Designing a minibinder against DinB

Histidine is the signature residue of this site on the damage-inducible protein DinB from Chloroflexota, where a cluster of histidine rings lies beside a hydrophobic patch. All structures here, and every gain, loss or tie, are computed rather than measured.

Target sequence: MENLNKSALLVLHKYNSYANNLVLQTAAEMDETAFTGQSSPSHGSVQALLTHMLTTEFFFLARSEGKPVNPKSAPDKTLSLPEITAAFNQIADERLKYLNWVSEEKLLEIIDIPIGGQPFKLARWQLLTQSLLHSAHHRGELSIVMTGLGHPLPTLDAIIEFIHESGQNWPW

Starting binder, 80 residues: SQEEKEELAIEVFRNVVKYQQKKITKEQLTERAKSLIQQMKDAGASKDEIKELLKAEFKEFDIPLDVRPRLYKEIVKLVN

Modelled complex:
């Protein structure tokens, strides 16, 4: 049966954290007006889009862990960049610990996940995969939005991170 | 019933997702949303109740379905 195994999920989620950190470092260069201003077609501001990405990563990790999450009770608060950054560091640490602990068999288990009032059934590995692709999707939007605000993202290509992981140096 | 009103609010956002997936037009979304909002009124919901139901269900569809806040705001305007 085709799936993403534990090793693949670890590699991809380490990349996800690396890419998120590059976005956050670039966002730290933005002034408050640019950060909170209306610029994102999907979610309003860079602030709101980063908050949405963060909340969604927590949601899928919590569901994979079997922890309760109620999106209807989520606060209407938008987070400051320091709060967003601290929370992304927190989710990266929690997810790494979970992925190192969870068994391959547990990642294959089908769990109930209600989406739009429909009781869908998905494997834990699929929820963790959705989290990766969702954040990658929004990083694509952030690249366009932040470039238009004068703050282009550095290269996010995973090959740079893989080269560094191997003990090699990216020369440019 | 409360369950009926909640299901109608859910159906509004199922149609927003259909629009975002290019399965229906913006005009069809607006028509369907107006009809569903009227059904909530017919079921006894006040305008304030409808807005609260839509707010609650928007949160459920933003996470994990990426319903656009702009479309949510457009839908809420139809309550009036």
């Amino acid at each position: 049966m085709e799936n993403l195994n534990k090793s693949a999920l670890l590699v991809l989620h380490k990349y996800n954290s690396y890419a998120n950190n590059l976005v956050l470092q670039t966002a730290a260069e933005m002034d408050e007006t640019a950060f909170t201003g209306q610029s994102s077609p999907s979610h309003g501001s860079v602030q709101a889009l980063l908050t949405h990405m963060l909340t969604t990563e927590f949601f899928f990790l919590a569901r994979s862990e079997g922890k309760p999450v109620n999106p209807k009770s989520a606060p209407d608060k938008t987070l400051s960049l320091p709060e967003i950054t601290a929370a992304f560091n927190q989710i990266a640490d929690e997810r790494l610990k979970y992925l190192n602990w969870v068994s391959e068999e547990k990642l294959l288990e089908i769990i109930d996940i209600p989406i739009g009032g429909q009781p869908f059934k998905l494997a834990r590995w699929q929820l963790l995969t959705q989290s990766l692709l969702h954040s990658a999707h929004h990083r694509g939007e952030l690249s366009i939005v932040m470039t238009g605000l004068g703050h282009p993202l550095p290269t996010l290509d995973a090959i740079i991170e893989f080269i560094h992981e191997s003990g090699q140096n990216w020369p440019w | 019933s409360q369950e009926e009103k909640e299901e109608l609010a859910i159906e509004v956002f199922r149609n927003v997702v259909k629009y975002q997936q290019k399965k229906i037009t913006k005009e069809q979304l607006t028509e369907r949303a107006k009809s569903l909002i009227q059904q909530m009124k017919d079921a006894g919901a006040s305008k304030d109740e409808i807005k609260e139901l839509l707010k609650a269900e928007f949160k459920e569809f933003d996470i994990p379905l990426d319903v656009r806040p702009r479309l949510y705001k457009e839908i809420v305007k139809l309550v009036n």

The binder docks mainly through its third helix and the following loop. Each mutant alters the baseline, the best binder so far, and its mutations carry forward only if it becomes the new baseline.

1. Problem: Is the mutant with isoleucine 10 to arginine and aspartate 66 to asparagine better, worse or the same as the baseline? Solution: About the same, by prediction. In the baseline, binder Ile10 grazes target Gly116, and Asp66 hydrogen-bonds to target His52, His134 and His138. The mutant cannot be placed reliably, so the tie does not show that asparagine keeps those bonds.

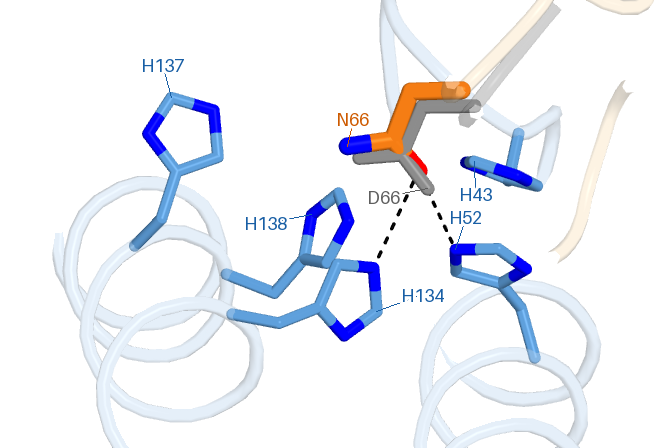
Aspartate 66 to asparagine near target His52, His134 and His138, with the old side chain gray, the new orange and target residues blue. Dashes in these pictures mark polar contacts in a single prediction; the text follows the consensus of the predictions, so the two can differ.

2. Problem: Does leucine 65 to glutamate, with aspartate 66 to glutamate, favour binding or disfavour it? Solution: It is predicted to disfavour it. Binder Leu65 originally rests against target Ile115, beside the histidine-bound Asp66. A charge may suit that hydrophobic contact poorly, but the new pose is uncertain and neither mutation is isolated.

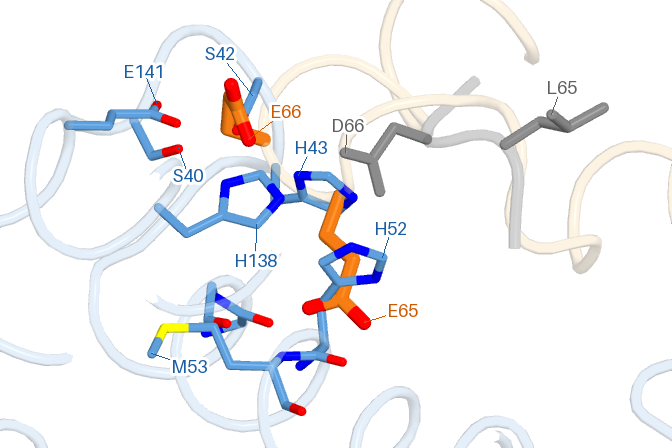
Leucine 65 and aspartate 66 to glutamate, overlaid on the earlier pose near target His43, His52 and His138.

3. Problem: Which binds more tightly, the baseline or the mutant with alanine 56 to valine and glutamate 57 to arginine? Solution: The baseline is expected to. Target Lys72 lightly touches binder Ala56 and forms a salt bridge with binder Glu57. Arginine could turn that attraction into repulsion, although no dependable pose confirms it.

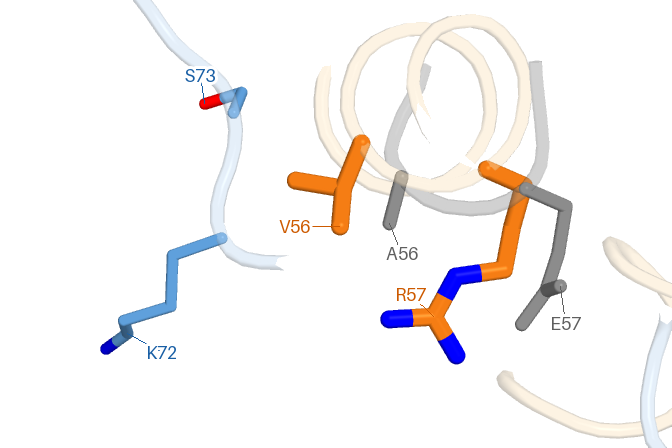
Alanine 56 to valine and glutamate 57 to arginine beside target Lys72 and Ser73.

4. Problem: With proline 64 to tyrosine and arginine 70 to asparagine, is binding better, worse or the same? Solution: Far better in the prediction, making this the baseline. Binder Pro64 meets only target Ile115, whereas Tyr64 also reaches target Phe59, Phe60 and Ile113. Binder position 70 merely brushes target Pro41 either way. The ring probably helps by covering the hydrophobic patch, though the mutations are not tested separately.

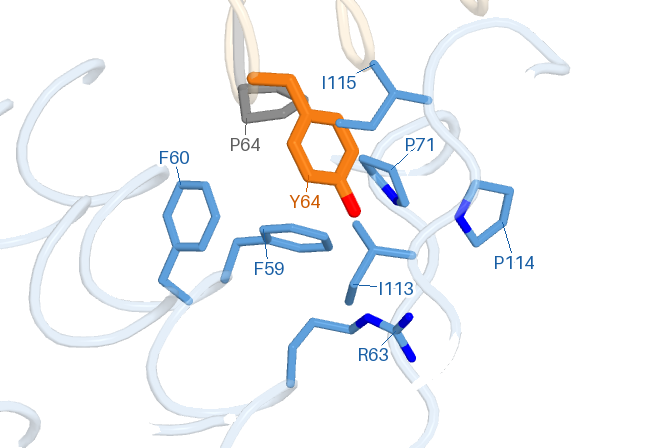
Proline 64 to tyrosine among target Phe59, Phe60, Ile113 and Ile115.

5. Problem: Does lysine 59 to isoleucine, with tyrosine 64 to arginine, favour binding or disfavour it? Solution: It strongly disfavours predicted binding. Binder Lys59 pairs with target Asp76 and hydrogen-bonds to the backbone of target Ala74, which an isoleucine side chain cannot do. Arginine would also bring charge to the hydrophobic patch. Either could hurt, but the mutant's placement is unresolved.

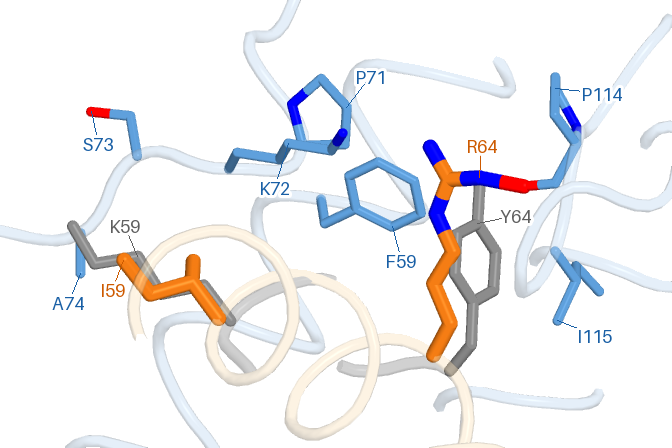
Lysine 59 to isoleucine and tyrosine 64 to arginine near target Phe59, Ala74 and Ile115.

6. Problem: Compare arginine 68 to glutamate with the baseline: which binds more tightly? Solution: The baseline, as modelled. Binder Arg68 skims target Pro41 and Ser42, while Glu68 finds no lasting partner. Elsewhere, binder Ile63 trades target Thr55 for Phe60. These small changes do not clearly explain the loss.

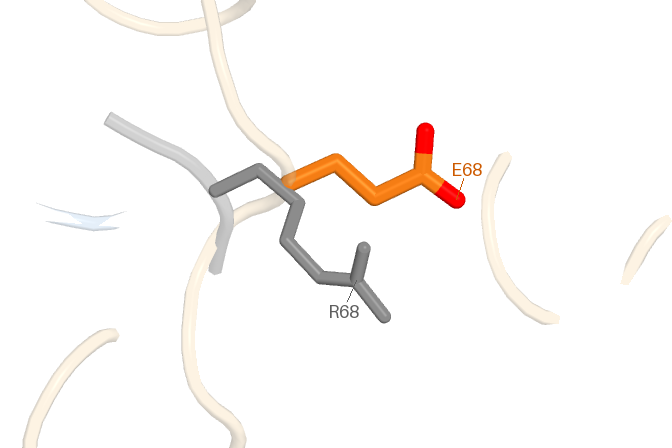
Arginine 68 to glutamate, with the old binder overlaid on the new pose and no target residue near enough to draw.

7. Problem: Is the mutant with lysine 55 to proline and aspartate 66 to histidine better, worse or the same? Solution: It is predicted to be far worse. Binder Lys55 forms a salt bridge with target Asp76, and Asp66 bonds to the target histidines, now including His137. Proline removes the charge and may distort the third helix, while histidine may crowd the cluster. No trustworthy pose settles which matters.

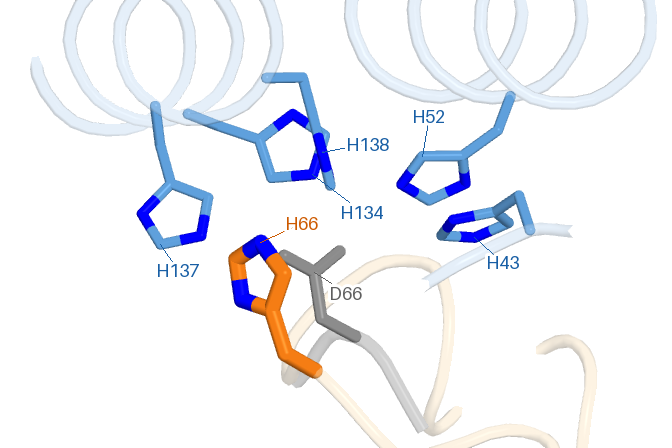
Aspartate 66 to histidine among target His52, His134, His137 and His138.

8. Problem: Does lysine 59 to leucine, with aspartate 66 to glutamate, favour binding or disfavour it? Solution: It disfavours computed binding. Binder Leu59 touches target Pro71 but gives up lysine's links to target Lys72, Ala74 and Asp76. The longer Glu66 keeps its bonds to target His52, His134 and His138 but loses His137. Lost polar contacts at either position could be responsible.

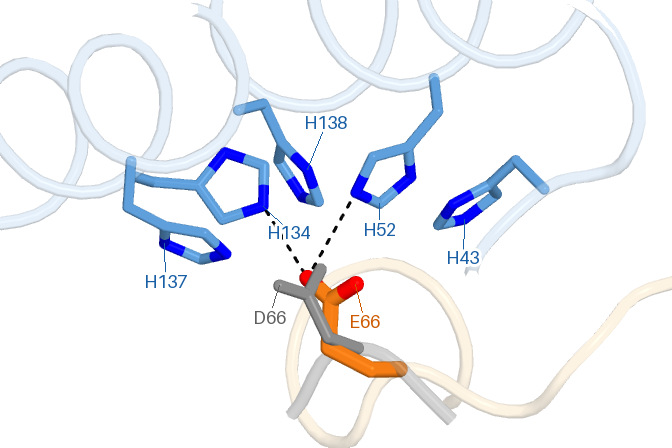
Aspartate 66 to glutamate among target His52, His134, His137 and His138.

9. Problem: Which binds more tightly, the aspartate 62 to tyrosine mutant or the baseline? Solution: The mutant is predicted to, and it becomes the baseline. Binder Asp62 hydrogen-bonds to target His43 and His52, whereas Tyr62 lies against them. Broad ring contact apparently suits these histidines, though adjustments elsewhere may contribute: binder Tyr64 gains target Arg63 and Pro71 while leaving Phe59.

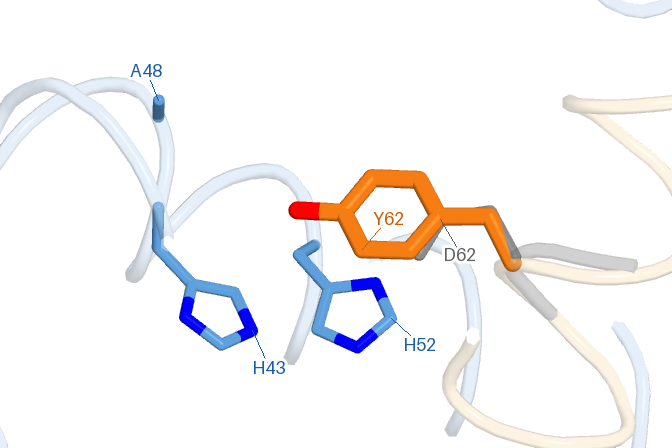
Aspartate 62 to tyrosine beside target His43, Ala48 and His52.

10. Problem: With arginine 14 to tyrosine and tyrosine 64 to arginine, is binding better, worse or the same? Solution: Far worse, as computed. Binder Tyr14 preserves the hydrogen bond to the backbone of target Gly116 and adds one to Gln118. Binder Arg64 retains much of tyrosine's packing but sits close to target Arg63. Repulsion between these like charges is a plausible cause, though not an isolated one.

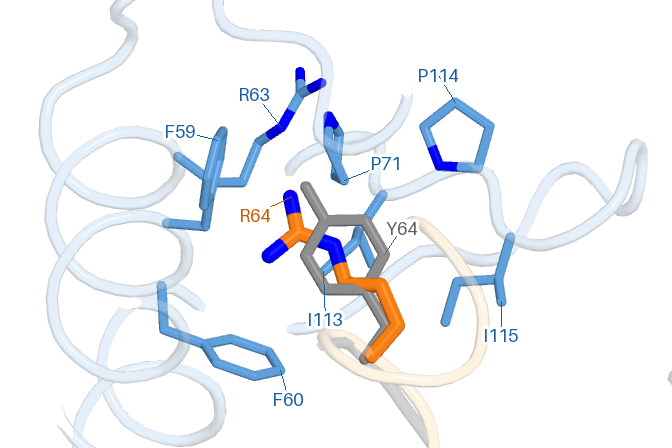
Tyrosine 64 to arginine near target Phe60, Arg63 and Ile115.

11. Problem: Does arginine 68 to glutamate, with proline 69 to glutamate, favour binding or disfavour it? Solution: It favours predicted binding, and both mutations enter the baseline. Binder Glu68 now rests on target Ser42. Binder Glu69 keeps proline's contact with target His43 and adds backbone hydrogen bonds to Ser42 and His43, while binder Asn70 gains one to the backbone of target Ser40. Since Glu68 alone hurts in mutant 6, replacing proline probably drives the gain, perhaps by supplying a backbone NH.

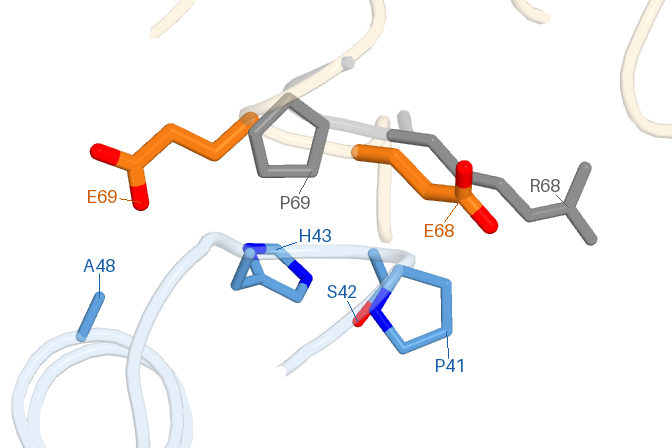
Arginine 68 and proline 69 to glutamate beside target Pro41, Ser42 and His43.

12. Problem: Compare tyrosine 62 to asparagine plus tyrosine 64 to isoleucine with the baseline: which binds more tightly? Solution: Neither; they look about equivalent in the prediction, so the baseline stays. Binder Asn62 replaces ring packing with hydrogen bonds to target His43 and His52. Binder Ile64 covers less of the patch, touching target Phe59 and Ile115. In combination, at least, the tyrosines seem replaceable.

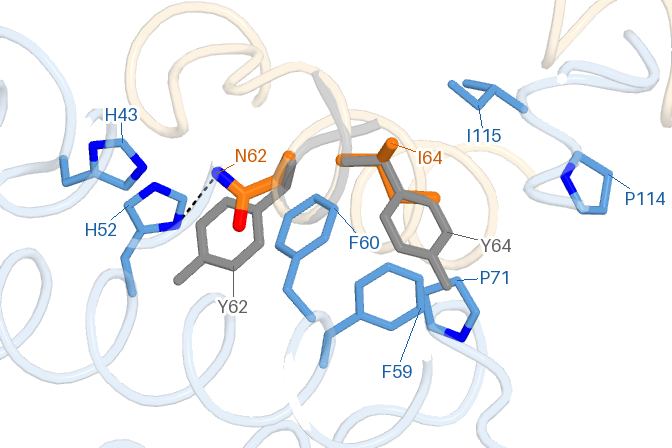
Tyrosine 62 to asparagine and tyrosine 64 to isoleucine near target His43, His52, Phe59 and Ile115.

13. Problem: Is the mutant with phenylalanine 61 to alanine and leucine 65 to valine better, worse or the same? Solution: Far worse, by prediction. Binder Phe61 lies against target Gly116, and Leu65 against target Ile115. Neither replacement holds a steady contact, suggesting that the shorter side chains cannot reach this surface.

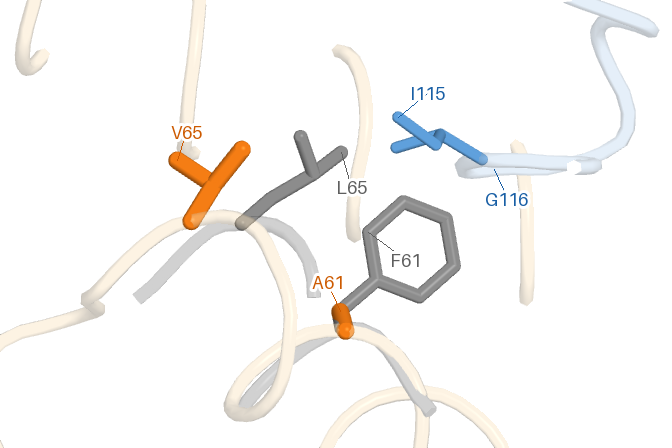
Phenylalanine 61 to alanine and leucine 65 to valine beside target Ile115 and Gly116.

14. Problem: Does glutamate 60 to aspartate favour binding or disfavour it? Solution: It is expected to disfavour it strongly. Binder Asp60 still meets target Ile115 and Gly116 but loses Pro71 and Lys72. The binder shifts, breaking its Glu57 salt bridge to target Lys72 and its Arg14 bond to target Gly116. With charge unchanged, reach appears to be what matters.

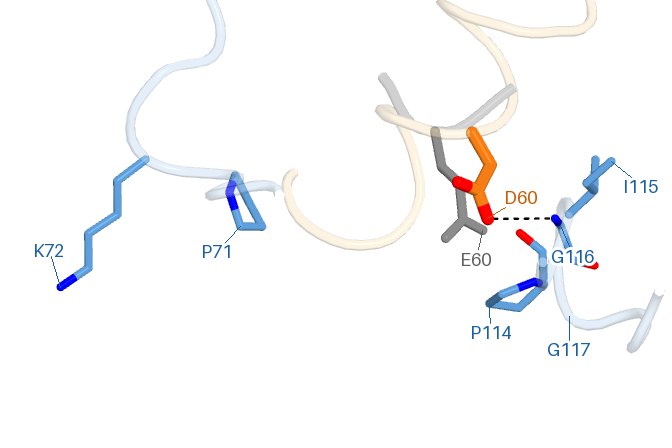
Glutamate 60 to aspartate among target Pro71, Lys72, Ile115 and Gly116.

15. Problem: Which binds more tightly, the baseline or the mutant with isoleucine 10 to valine and glutamate 60 to serine? Solution: The baseline, by a wide predicted margin. Binder Val10 still touches target Gly116, but Ser60 retains only its bond to that residue's backbone. The binder again moves, losing the salt bridges from its Lys55 and Glu57. This fits a need for length at position 60.

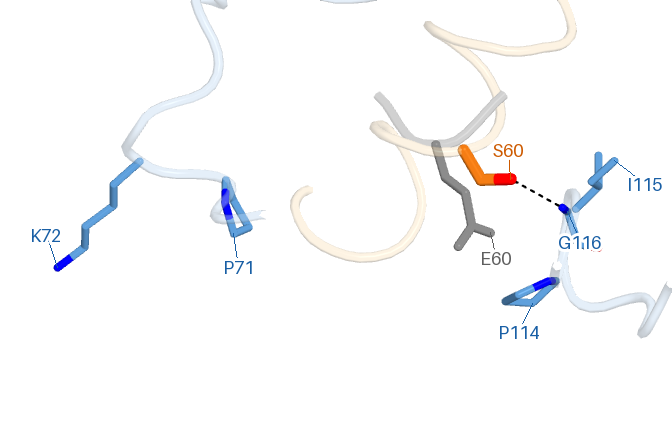
Glutamate 60 to serine among target Pro71, Lys72, Ile115 and Gly116.

16. Problem: With lysine 55 to histidine and glutamate 69 to leucine, is binding better, worse or the same? Solution: About the same as modelled, so the baseline stands. Binder His55 replaces the salt bridge to target Asp76 with a hydrogen bond. Binder Leu69 keeps the backbone bond to target Ser42 and the packing against His43, suggesting that position 69 depends more on its backbone than its charge.

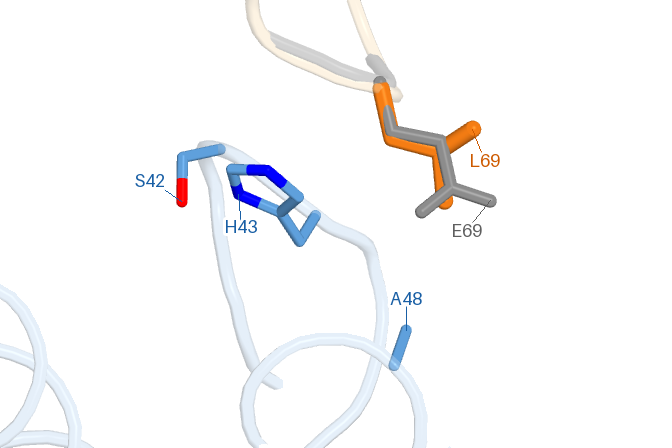
Glutamate 69 to leucine beside target Ser42, His43 and Ala48.

The best design is mutant 11, predicted to bind far better than the start, with a confidently modelled interface. Its accumulated mutations give it Tyr62, Tyr64, Glu68, Glu69 and Asn70.

Final sequence: SQEEKEELAIEVFRNVVKYQQKKITKEQLTERAKSLIQQMKDAGASKDEIKELLKAEFKEFYIYLDVEENLYKEIVKLVN

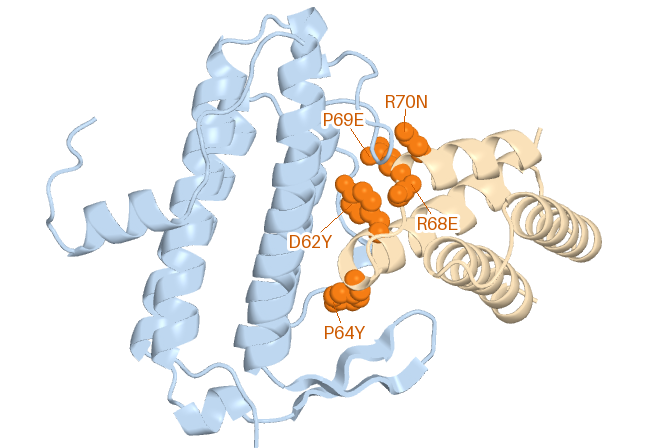
The whole final complex, with the target pale blue, the binder pale orange and side chains that differ from the start as orange spheres.

Against DinB, the predictions favour an uncharged, largely hydrophobic side chain at binder position 64, on the patch around target Ile115, supported by bulky residues at 61 and 65. At the target histidines they favour tyrosine over aspartate at binder position 62 and retain aspartate at 66, although asparagine at either appears in a tied double mutant. Binder position 60 does best with glutamate's reach, and position 69 with a backbone free to bond to target Ser42, beside the bonds made by binder Asn70. The favoured design also pairs binder Glu57 with target Lys72, and binder Lys55 and Lys59 with target Asp76.

The clearest thing to avoid is shortening binder Glu60, and Glu68 is disfavoured while Pro69 remains. Paired mutations also argue against arginine at 57 or 64, aliphatic residues at 59, proline at 55, glutamate or histidine at 66, and shrinking 61 and 65 together.